# Fitting a nanobody to an Mth938-like domain

A site that mixes hydrophobic side chains, backbone polar groups and charged residues poses an awkward chemical problem. A binder gains by covering the greasy parts, but any polar group it buries along the way loses its water and needs a new partner. The target here, an Mth938-like domain-containing protein from Pseudomonadota, presented such a surface across its strands, helices and loops.

The target sequence was: MDLSESVTKHPNIIKSAAADYCEFYHQIYRQSIIIPWDDAVESVKINDVSSLNTRLIKRLAKFNPEVILLATGERIVFPDTEILTPLIKNNIGFEVLDNQAAARTFNILMSEDRKVVCLMLIAD

The starting nanobody was: QVQLVESGGGLVQVGGSLRLSCVVSGSDFSSYAVGWYRQAPGKRREMVADIFSLGFALYAGSVKGRFTISRDNAKKTSYLQMNNVKPEDTGVYYCRLLARGDYWGQGTQVTVSS

Modelled complex:
């Protein structure tokens, strides 16, 4: 049993990411995923920003994070701001990044014990 | 090259106010979150406030209601307005940009005197 638990050894720490994959130390995903700080990674069927809706944003907010990272692939693509209304009401931070930057930011926030959820859009 | 330069630090009396500025160059400032962190002597650097690219702000519990973070994307500048300062606010204040890399300024000293 590993009793040395640290944020840098959490299974959701991201090894690498790109537009077409996200690799963890024990698994690789080639489809879009939700990456919470302290729960299982979940696959989602959305592959571009135009498919985001309030329902998905509310699903992310239910983790009760401090901040949501939206990783939009190779480039930053901003979503319609109207879908972000639930985050404003719940005082949840929101940031849009490319996948590589999002992976780095996610890991940094994890190492600082911050409650972060990343929705990473991955092209298949 | 990305550079962050903090300014506005100095001596301030307990209960007083001070405004810190962070000017960022060499990056697409408007696309990335800016954070303010502080470090007291002998302690770890701690988060004070974040402002995200769309203007959402988060604060550490110890400064909520007293400090306000803001950004001016045209000037590539973030501000930290410090009101009703306390002795425990003493430390070096660092600006941080979470872009494609993790960038830090060199810091500005804030000293709260009683």
């Amino acid at each position: 049993m590993d009793l040395s638990e640290s944020v840098t050894k959490h299974p959701n720490i991201i090894k690498s990411a790109a537009a077409d994959y996200c690799e963890f130390y024990h698994q690789i995903y080639r489809q879009s995923i939700i990456i919470p700080w302290d729960d299982a990674v979940e696959s989602v069927k959305i592959n571009d920003v135009s498919s985001l809706n309030t329902r998905l944003i509310k699903r992310l907010a239910k983790f009760n994070p401090e901040v949501i990272l939206l990783a939009t692939g190779e480039r930053i693509v901003f979503p319609d701001t109207e879908i972000l209304t639930p985050l404003i009401k719940n005082n949840i931070g929101f940031e849009v990044l490319d996948n590589q930057a999002a992976a780095r930011t996610f890991n940094i926030l994890m190492s600082e014990d911050r409650k972060v959820v990343c929705l990473m859009l991955i092209a298949d | 090259q990305v550079q962050l330069v903090e300014s506005g630090g100095g001596l301030v009396q307990v209960g007083g106010s001070l405004r810190l500025s962070c000017v960022v160059s060499g990056s697409d400032f408007s696309s990335y979150a800016v954070g303010w962190y502080r470090q007291a002597p002998g302690k770890r650097r701690e988060m004070v406030a974040d402002i995200f690219s769309l203007g959402f702000a988060l604060y550490a519990g110890s400064v909520k209601g007293r400090f306000t973070i803001s950004r001016d994307n045209a000037k590539k500048t973030s501000y930290l307005q410090m009101n009703n300062v306390k002795p425990e606010d003493t430390g070096v204040y660092y600006c941080r940009l979470l872009a494609r890399g993790d960038y830090w300024g060199q810091g500005t000293q804030v000293t709260v005197s009683s």

All structures and binding outcomes described here were computed, not measured. Each variant was compared with the best design up to that point, called the reference, and residues are numbered sequentially along each chain, not by an antibody scheme.

In the starting model, the binder's second binding loop, CDR2, lay against the target strand carrying Gly93, Phe94 and Glu95, with CDR1 and CDR3 adding contacts of their own. The binder's Asp50, Arg96 and Arg100 formed salt bridges with the target's Arg114, Glu112 and Asp98, respectively.

## F56Q

The first mutation replaced Phe56 in CDR2 with glutamine. The phenyl ring had rested against the target's Leu87, Ile88, Gly93 and Phe94. When introduced into this binder, F56Q greatly improved predicted binding, and the variant became the reference.

Gln56 lay along target Asn91, Ile92 and Gly93 and hydrogen-bonded to the Ile92 backbone. Nearby, the backbone of binder Ala57 gained a hydrogen bond to target Asn91, and binder Ser53 gained one to the backbone of target Phe94. Some hydrophobic contact was lost, but the amide probably suited this spot because it could pair with backbone groups that a phenyl ring could only cover.

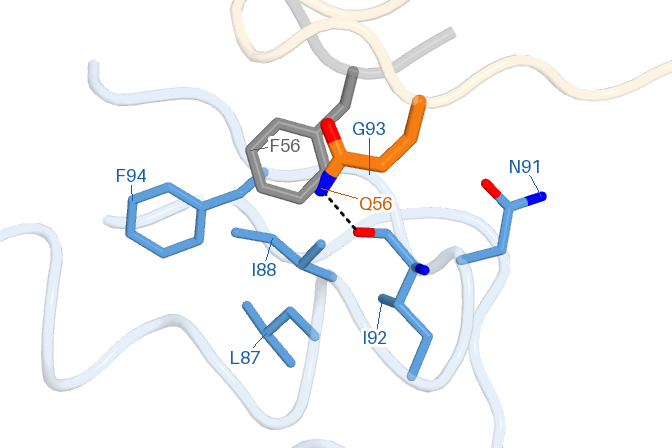
F56Q near target Leu87, Ile88 and Asn91 through Phe94, with the old side chain in gray, the new one in orange and target residues in blue. The close-ups each come from a single predicted structure, whose polar contacts are dashed; the text follows the consensus of the predictions, so the two can differ.

## F52L

With Gln56 in place, Phe52 in CDR2 was changed to leucine. Its ring had touched the target's Val67, Gly93 and Glu95. Once F52L was made, the modelled interaction was severely undermined, and Phe52 stayed.

Leu52 reached target Gly93 and Phe94 but not Val67, and binder Ser53 lost its hydrogen bond to the Phe94 backbone. Glycine leaves a flat stretch of strand exposed, which a broad phenyl ring probably covered better than a branched side chain did.

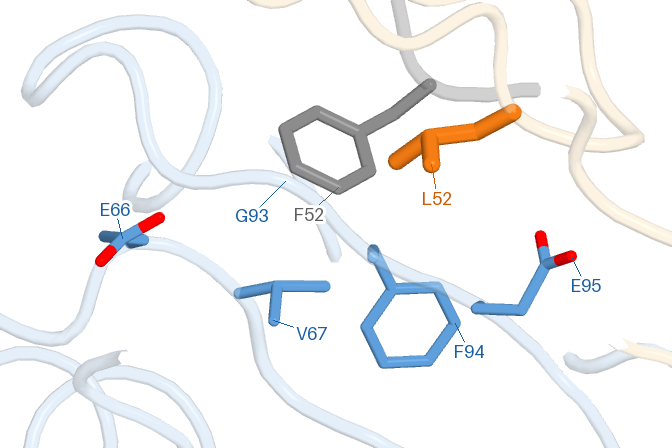
F52L beside target Val67, Gly93, Phe94 and Glu95.

## Q56L

Leucine next replaced the binder's Gln56, which had contacted target Asn91, Ile92 and Gly93 and bonded to the Ile92 backbone. With Q56L, the predicted complex seemed far more loosely bound, so glutamine was kept.

Leu56 touched only target Ile88, and the hydrogen bonds that binder Ser53 and Ala57 had gained with glutamine disappeared. Since leucine and glutamine are similar in size, the result pointed to the amide as the useful feature.

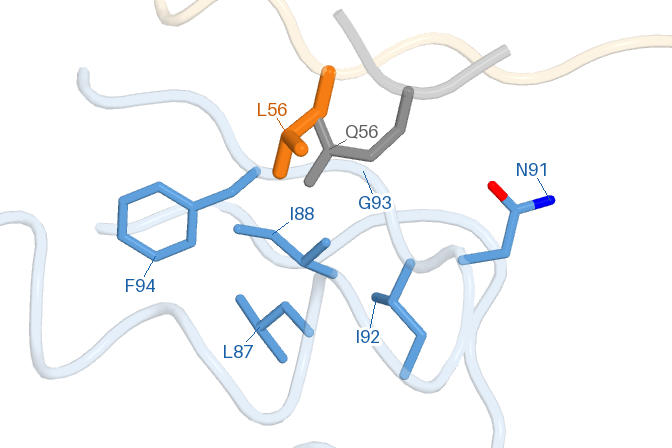
Q56L with target Ile88, Asn91, Ile92 and Gly93.

## G101L

In CDR3, Gly101 had only grazed the target's Arg104, and this variant gave it a leucine side chain. The affinity prediction for G101L went sharply down, and the mutation was dropped.

Leu101 found target Ile108, but the neighbouring binder Arg100 lost both its salt bridge to target Asp98 and its backbone hydrogen bond to Arg104. Glycine may have allowed a loop shape or a close approach that leucine could not.

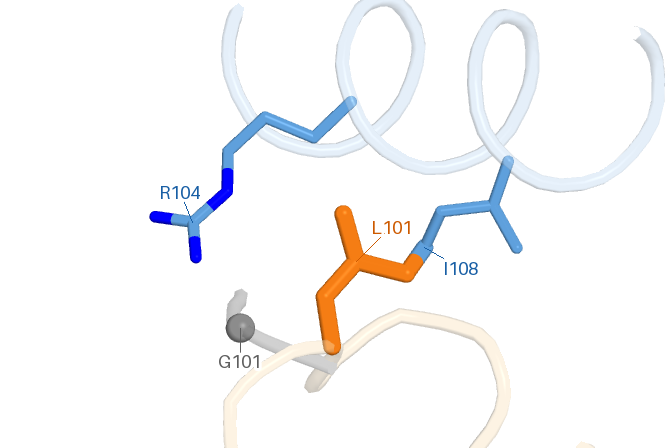
G101L near target Arg104 and Ile108, with the old binder overlaid on the new pose.

## S53V

Ser53 in CDR2 was mutated to valine. The serine had hydrogen-bonded to the backbone of target Phe94 and, through both its side chain and its backbone, to target Glu95. Against the reference, the S53V variant lost on predicted affinity and was set aside.

Val53 made none of those bonds and only brushed the two residues, although binder Leu54 picked up target Leu84 and Ile88. Valine apparently gave up the serine's polar contacts while offering too little packing of its own in return.

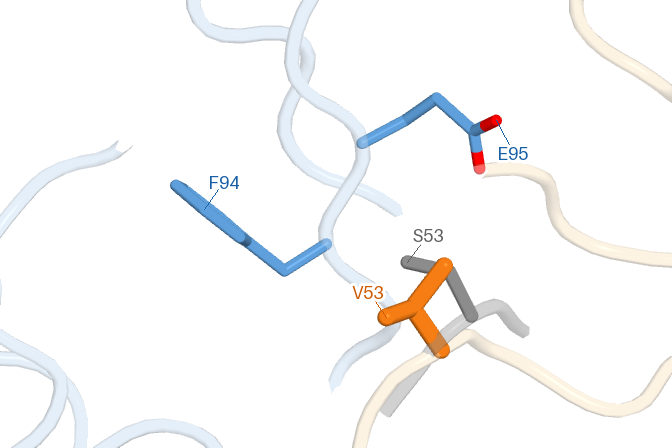
S53V next to target Phe94 and Glu95.

## Q56Y

This variant put tyrosine in place of the binder's Gln56, the residue lying along target Asn91 to Gly93. Q56Y greatly weakened predicted binding, and the reference was unchanged.

Like leucine, Tyr56 settled against target Ile88 and made no bond to the Ile92 backbone. A polar group alone thus seemed insufficient: a hydroxyl at the end of a rigid ring probably could not sit where the flexible amide had.

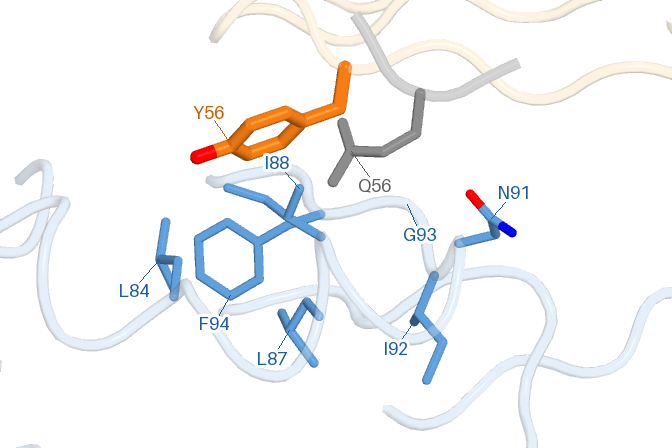
Q56Y among target Leu84, Leu87, Ile88 and Asn91 through Phe94.

## S53L

The binder's Ser53, hydrogen-bonded to target Phe94 and Glu95, was now exchanged for leucine. Introducing S53L impaired computed binding, and the mutation was not carried forward.

Leu53 nestled against target Phe78, Phe94 and Glu95, and its backbone bonded to the latter two. The serine's side-chain bond to Glu95 was gone, however. The added aliphatic packing may not have repaid that loss, a reminder that touching more residues need not make a better interface.

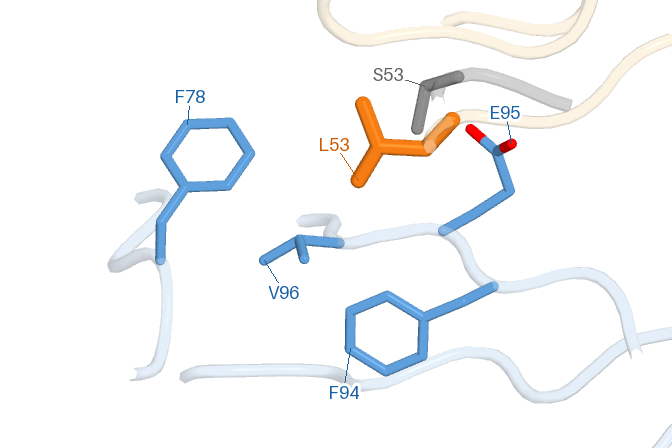
S53L with target Phe78, Phe94, Glu95 and Val96.

## F52R

Arginine was substituted for the binder's Phe52, which had covered target Val67, Gly93 and Glu95. Once F52R was made, the predicted interaction was badly undermined, and the variant was discarded.

The model could not place this binder with confidence, so no new contacts could be trusted. One plausible cause was the cost of burying a charge against valine and glycine, even with acidic target residues nearby.

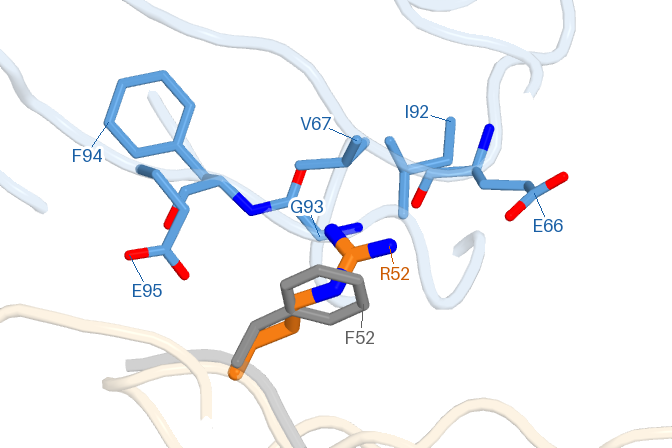
F52R superimposed on the earlier design's pose, near target Glu66, Val67, Gly93 and Glu95.

## S31L

In CDR1, Ser31 had made only glancing contact with the target's Phe78 and Glu95 before it was changed to leucine. With S31L, the modelled complex seemed about as tightly bound as before, and serine remained.

Leu31 did lean on target Phe78. That hydrophobic contact was apparently worth little by itself, perhaps because it lay at the rim of the interface.

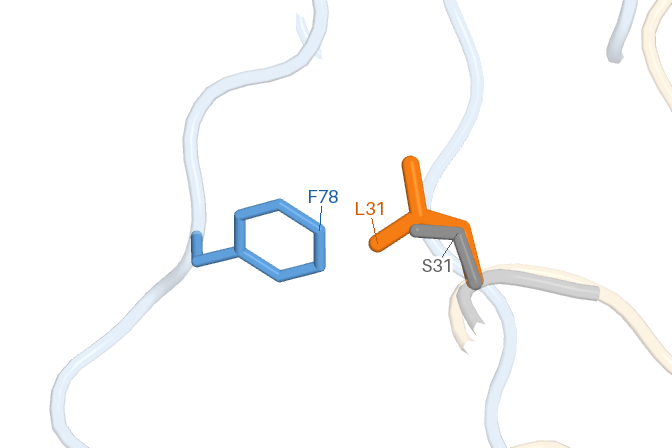
S31L beside target Phe78.

## L58F

Leu58 in CDR2, which had rested on the target's Glu66, was enlarged to phenylalanine. Predicted affinity fell steeply for L58F, so leucine was retained.

Phe58 still touched Glu66. Elsewhere, binder Leu98 gained contact with target Ile108, and binder Ala33 stopped packing against target Glu95. These small shifts did not explain so large a loss, though a rigid ring may simply have fitted poorly here.

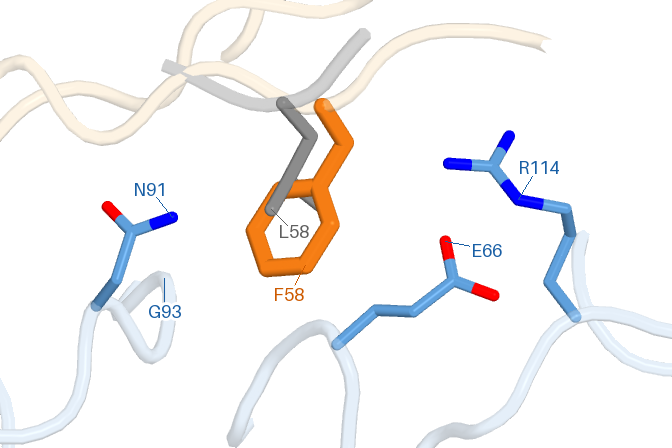
L58F with target Glu66, Asn91, Gly93 and Arg114.

## R96H

Histidine replaced Arg96 in CDR3, the salt-bridge partner of the target's Glu112. Against the reference, the R96H variant lost heavily on predicted affinity, and Arg96 stayed.

His96 had no lasting contact with the target. Being shorter than arginine and mostly uncharged at neutral pH, it probably lacked both the reach and the charge to hold the glutamate.

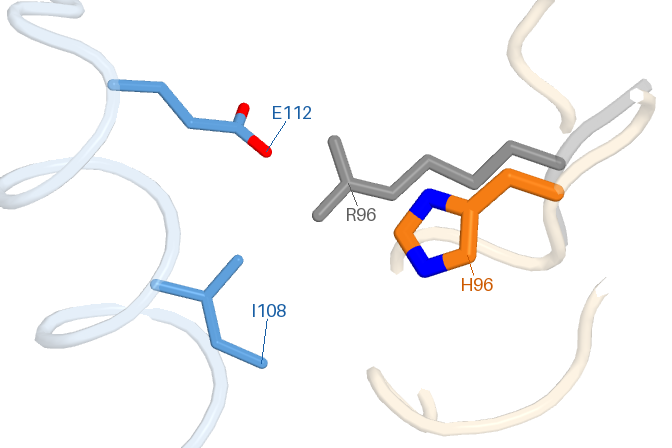
R96H near target Ile108 and Glu112.

## D102T

Also in CDR3, Asp102 had lain against the target's Ile108 and was changed to threonine. D102T had essentially no effect on predicted binding and was not adopted.

Thr102 only skimmed Ile108. The aspartate had formed no salt bridge with the target, and neither its charge nor its packing appeared to contribute much.

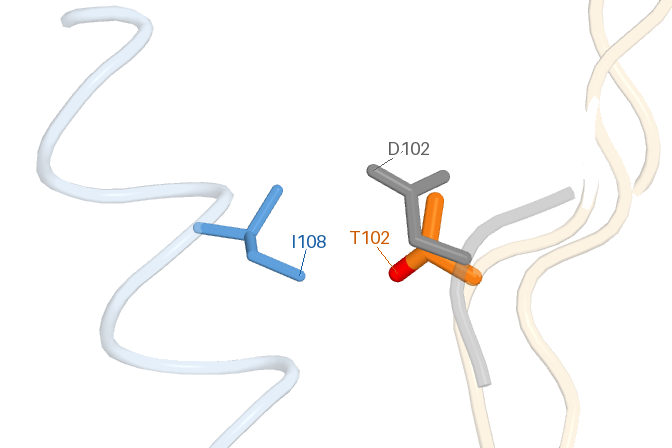
D102T beside target Ile108.

## F52H

The binder's Phe52, seated on target Val67, Gly93 and Glu95, was swapped for the smaller, polar ring of histidine. When introduced, F52H strongly impaired predicted binding, leaving the reference as it was.

His52 kept contact with Val67 and Gly93 and even hydrogen-bonded to Glu95. Together with the leucine and arginine variants, this suggested that the position needed a large, flat, nonpolar face, for which a hydrogen bond was no substitute.

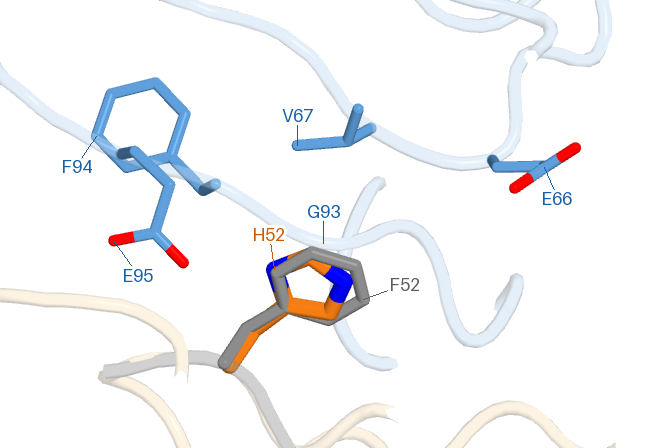
F52H with target Val67, Gly93, Phe94 and Glu95.

## S53Y

Tyrosine took the place of the binder's Ser53, which had been bonded to target Glu95 and the Phe94 backbone. Once S53Y was made, the computed interaction was strengthened, and S53Y/F56Q became the reference.

Tyr53 gave up the serine's hydrogen bonds and packed against target Phe78, Phe94 and Val96, while binder Leu54 lost target Phe94 and gained Leu84. The aromatic ring probably covered enough of this hydrophobic patch to outweigh the lost bonds, which valine and leucine had not managed.

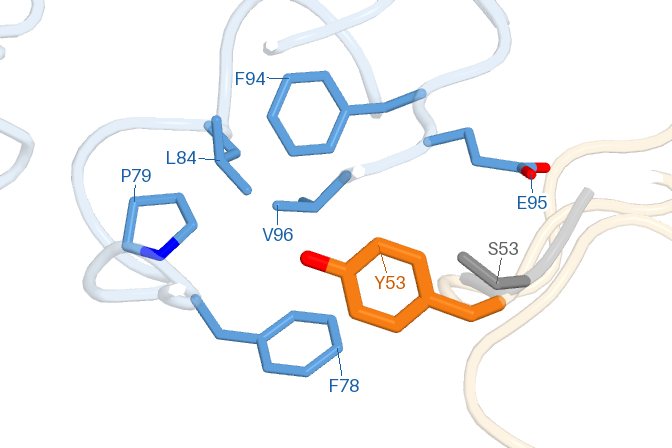
S53Y among target Phe78, Leu84, Phe94, Glu95 and Val96.

## L98P

On the new reference, Leu98 in CDR3 was mutated to proline. The leucine had been only marginally in touch with target Glu95 and Thr105. The affinity prediction for L98P came out roughly flat, and leucine was kept.

Pro98 lightly brushed target Thr105 and Ile108. Binder Ala99 gained contact with target Leu97, while binder Tyr32 lost target Ile76 and binder Arg100 lost its backbone bond to target Arg104. These changes may have offset one another, or may all have been minor.

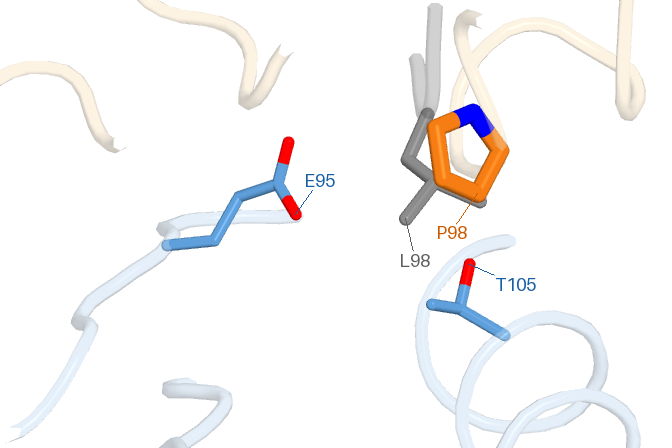
L98P near target Glu95 and Thr105.

## S31R

Arginine replaced Ser31 in CDR1, which in this reference had only grazed target Phe78. With S31R, the predicted complex seemed more tightly bound, and the variant became the reference.

Arg31 lay against Phe78, and binder Phe52 gained contact with target Phe94. Binder Tyr32 let go of target Ile76 and Leu97, and binder Arg100 lost its salt bridge to target Asp98. A cation–π interaction with Phe78 could explain why arginine helped where leucine had not. Leucine had been tested before Tyr53 was present, though, so the comparison was imperfect.

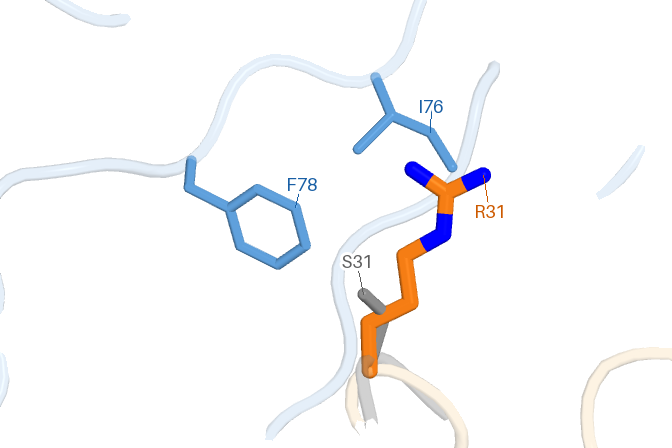
S31R beside target Ile76 and Phe78.

## S31R/S53Y/F56Q and the target's preferences

The best design overall carried S31R/S53Y/F56Q. It was predicted to bind far better than the starting nanobody, and its interface was modelled with confidence.

Its sequence was: QVQLVESGGGLVQVGGSLRLSCVVSGSDFSRYAVGWYRQAPGKRREMVADIFYLGQALYAGSVKGRFTISRDNAKKTSYLQMNNVKPEDTGVYYCRLLARGDYWGQGTQVTVSS

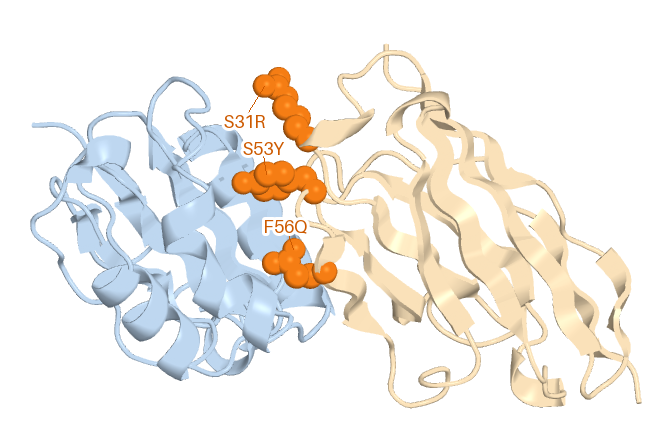
The whole final complex, with the target in pale blue, the binder in pale orange and the S31R/S53Y/F56Q side chains as orange spheres.

The predictions favored an interface carried mainly by CDR2, with chemistry matched position by position. Binder position 52 did best with phenylalanine over target Val67 and Gly93, and position 53 with tyrosine against target Phe78, Phe94 and Val96. Position 56 preferred glutamine, whose amide could reach the backbone of target Ile92. Outside that loop, the models favored arginine at binder position 96 to pair with target Glu112, and at position 31 to lie on target Phe78. The binder's Tyr37 and Asp50 also made polar contacts, with target Glu112 and Arg114 respectively, but were never varied.

The binder tolerated the mutations tried at positions 98 and 102 without predicted gain. The models disfavored leucine or polar side chains at 52, valine or leucine at 53, hydrophobic or aromatic residues at 56, histidine at 96, and extra bulk at 58 or 101. Overall, they favored aromatic rings on the hydrophobic surface around the target's Gly93 and Phe94, flanked by polar partners for its loop backbone and charged side chains.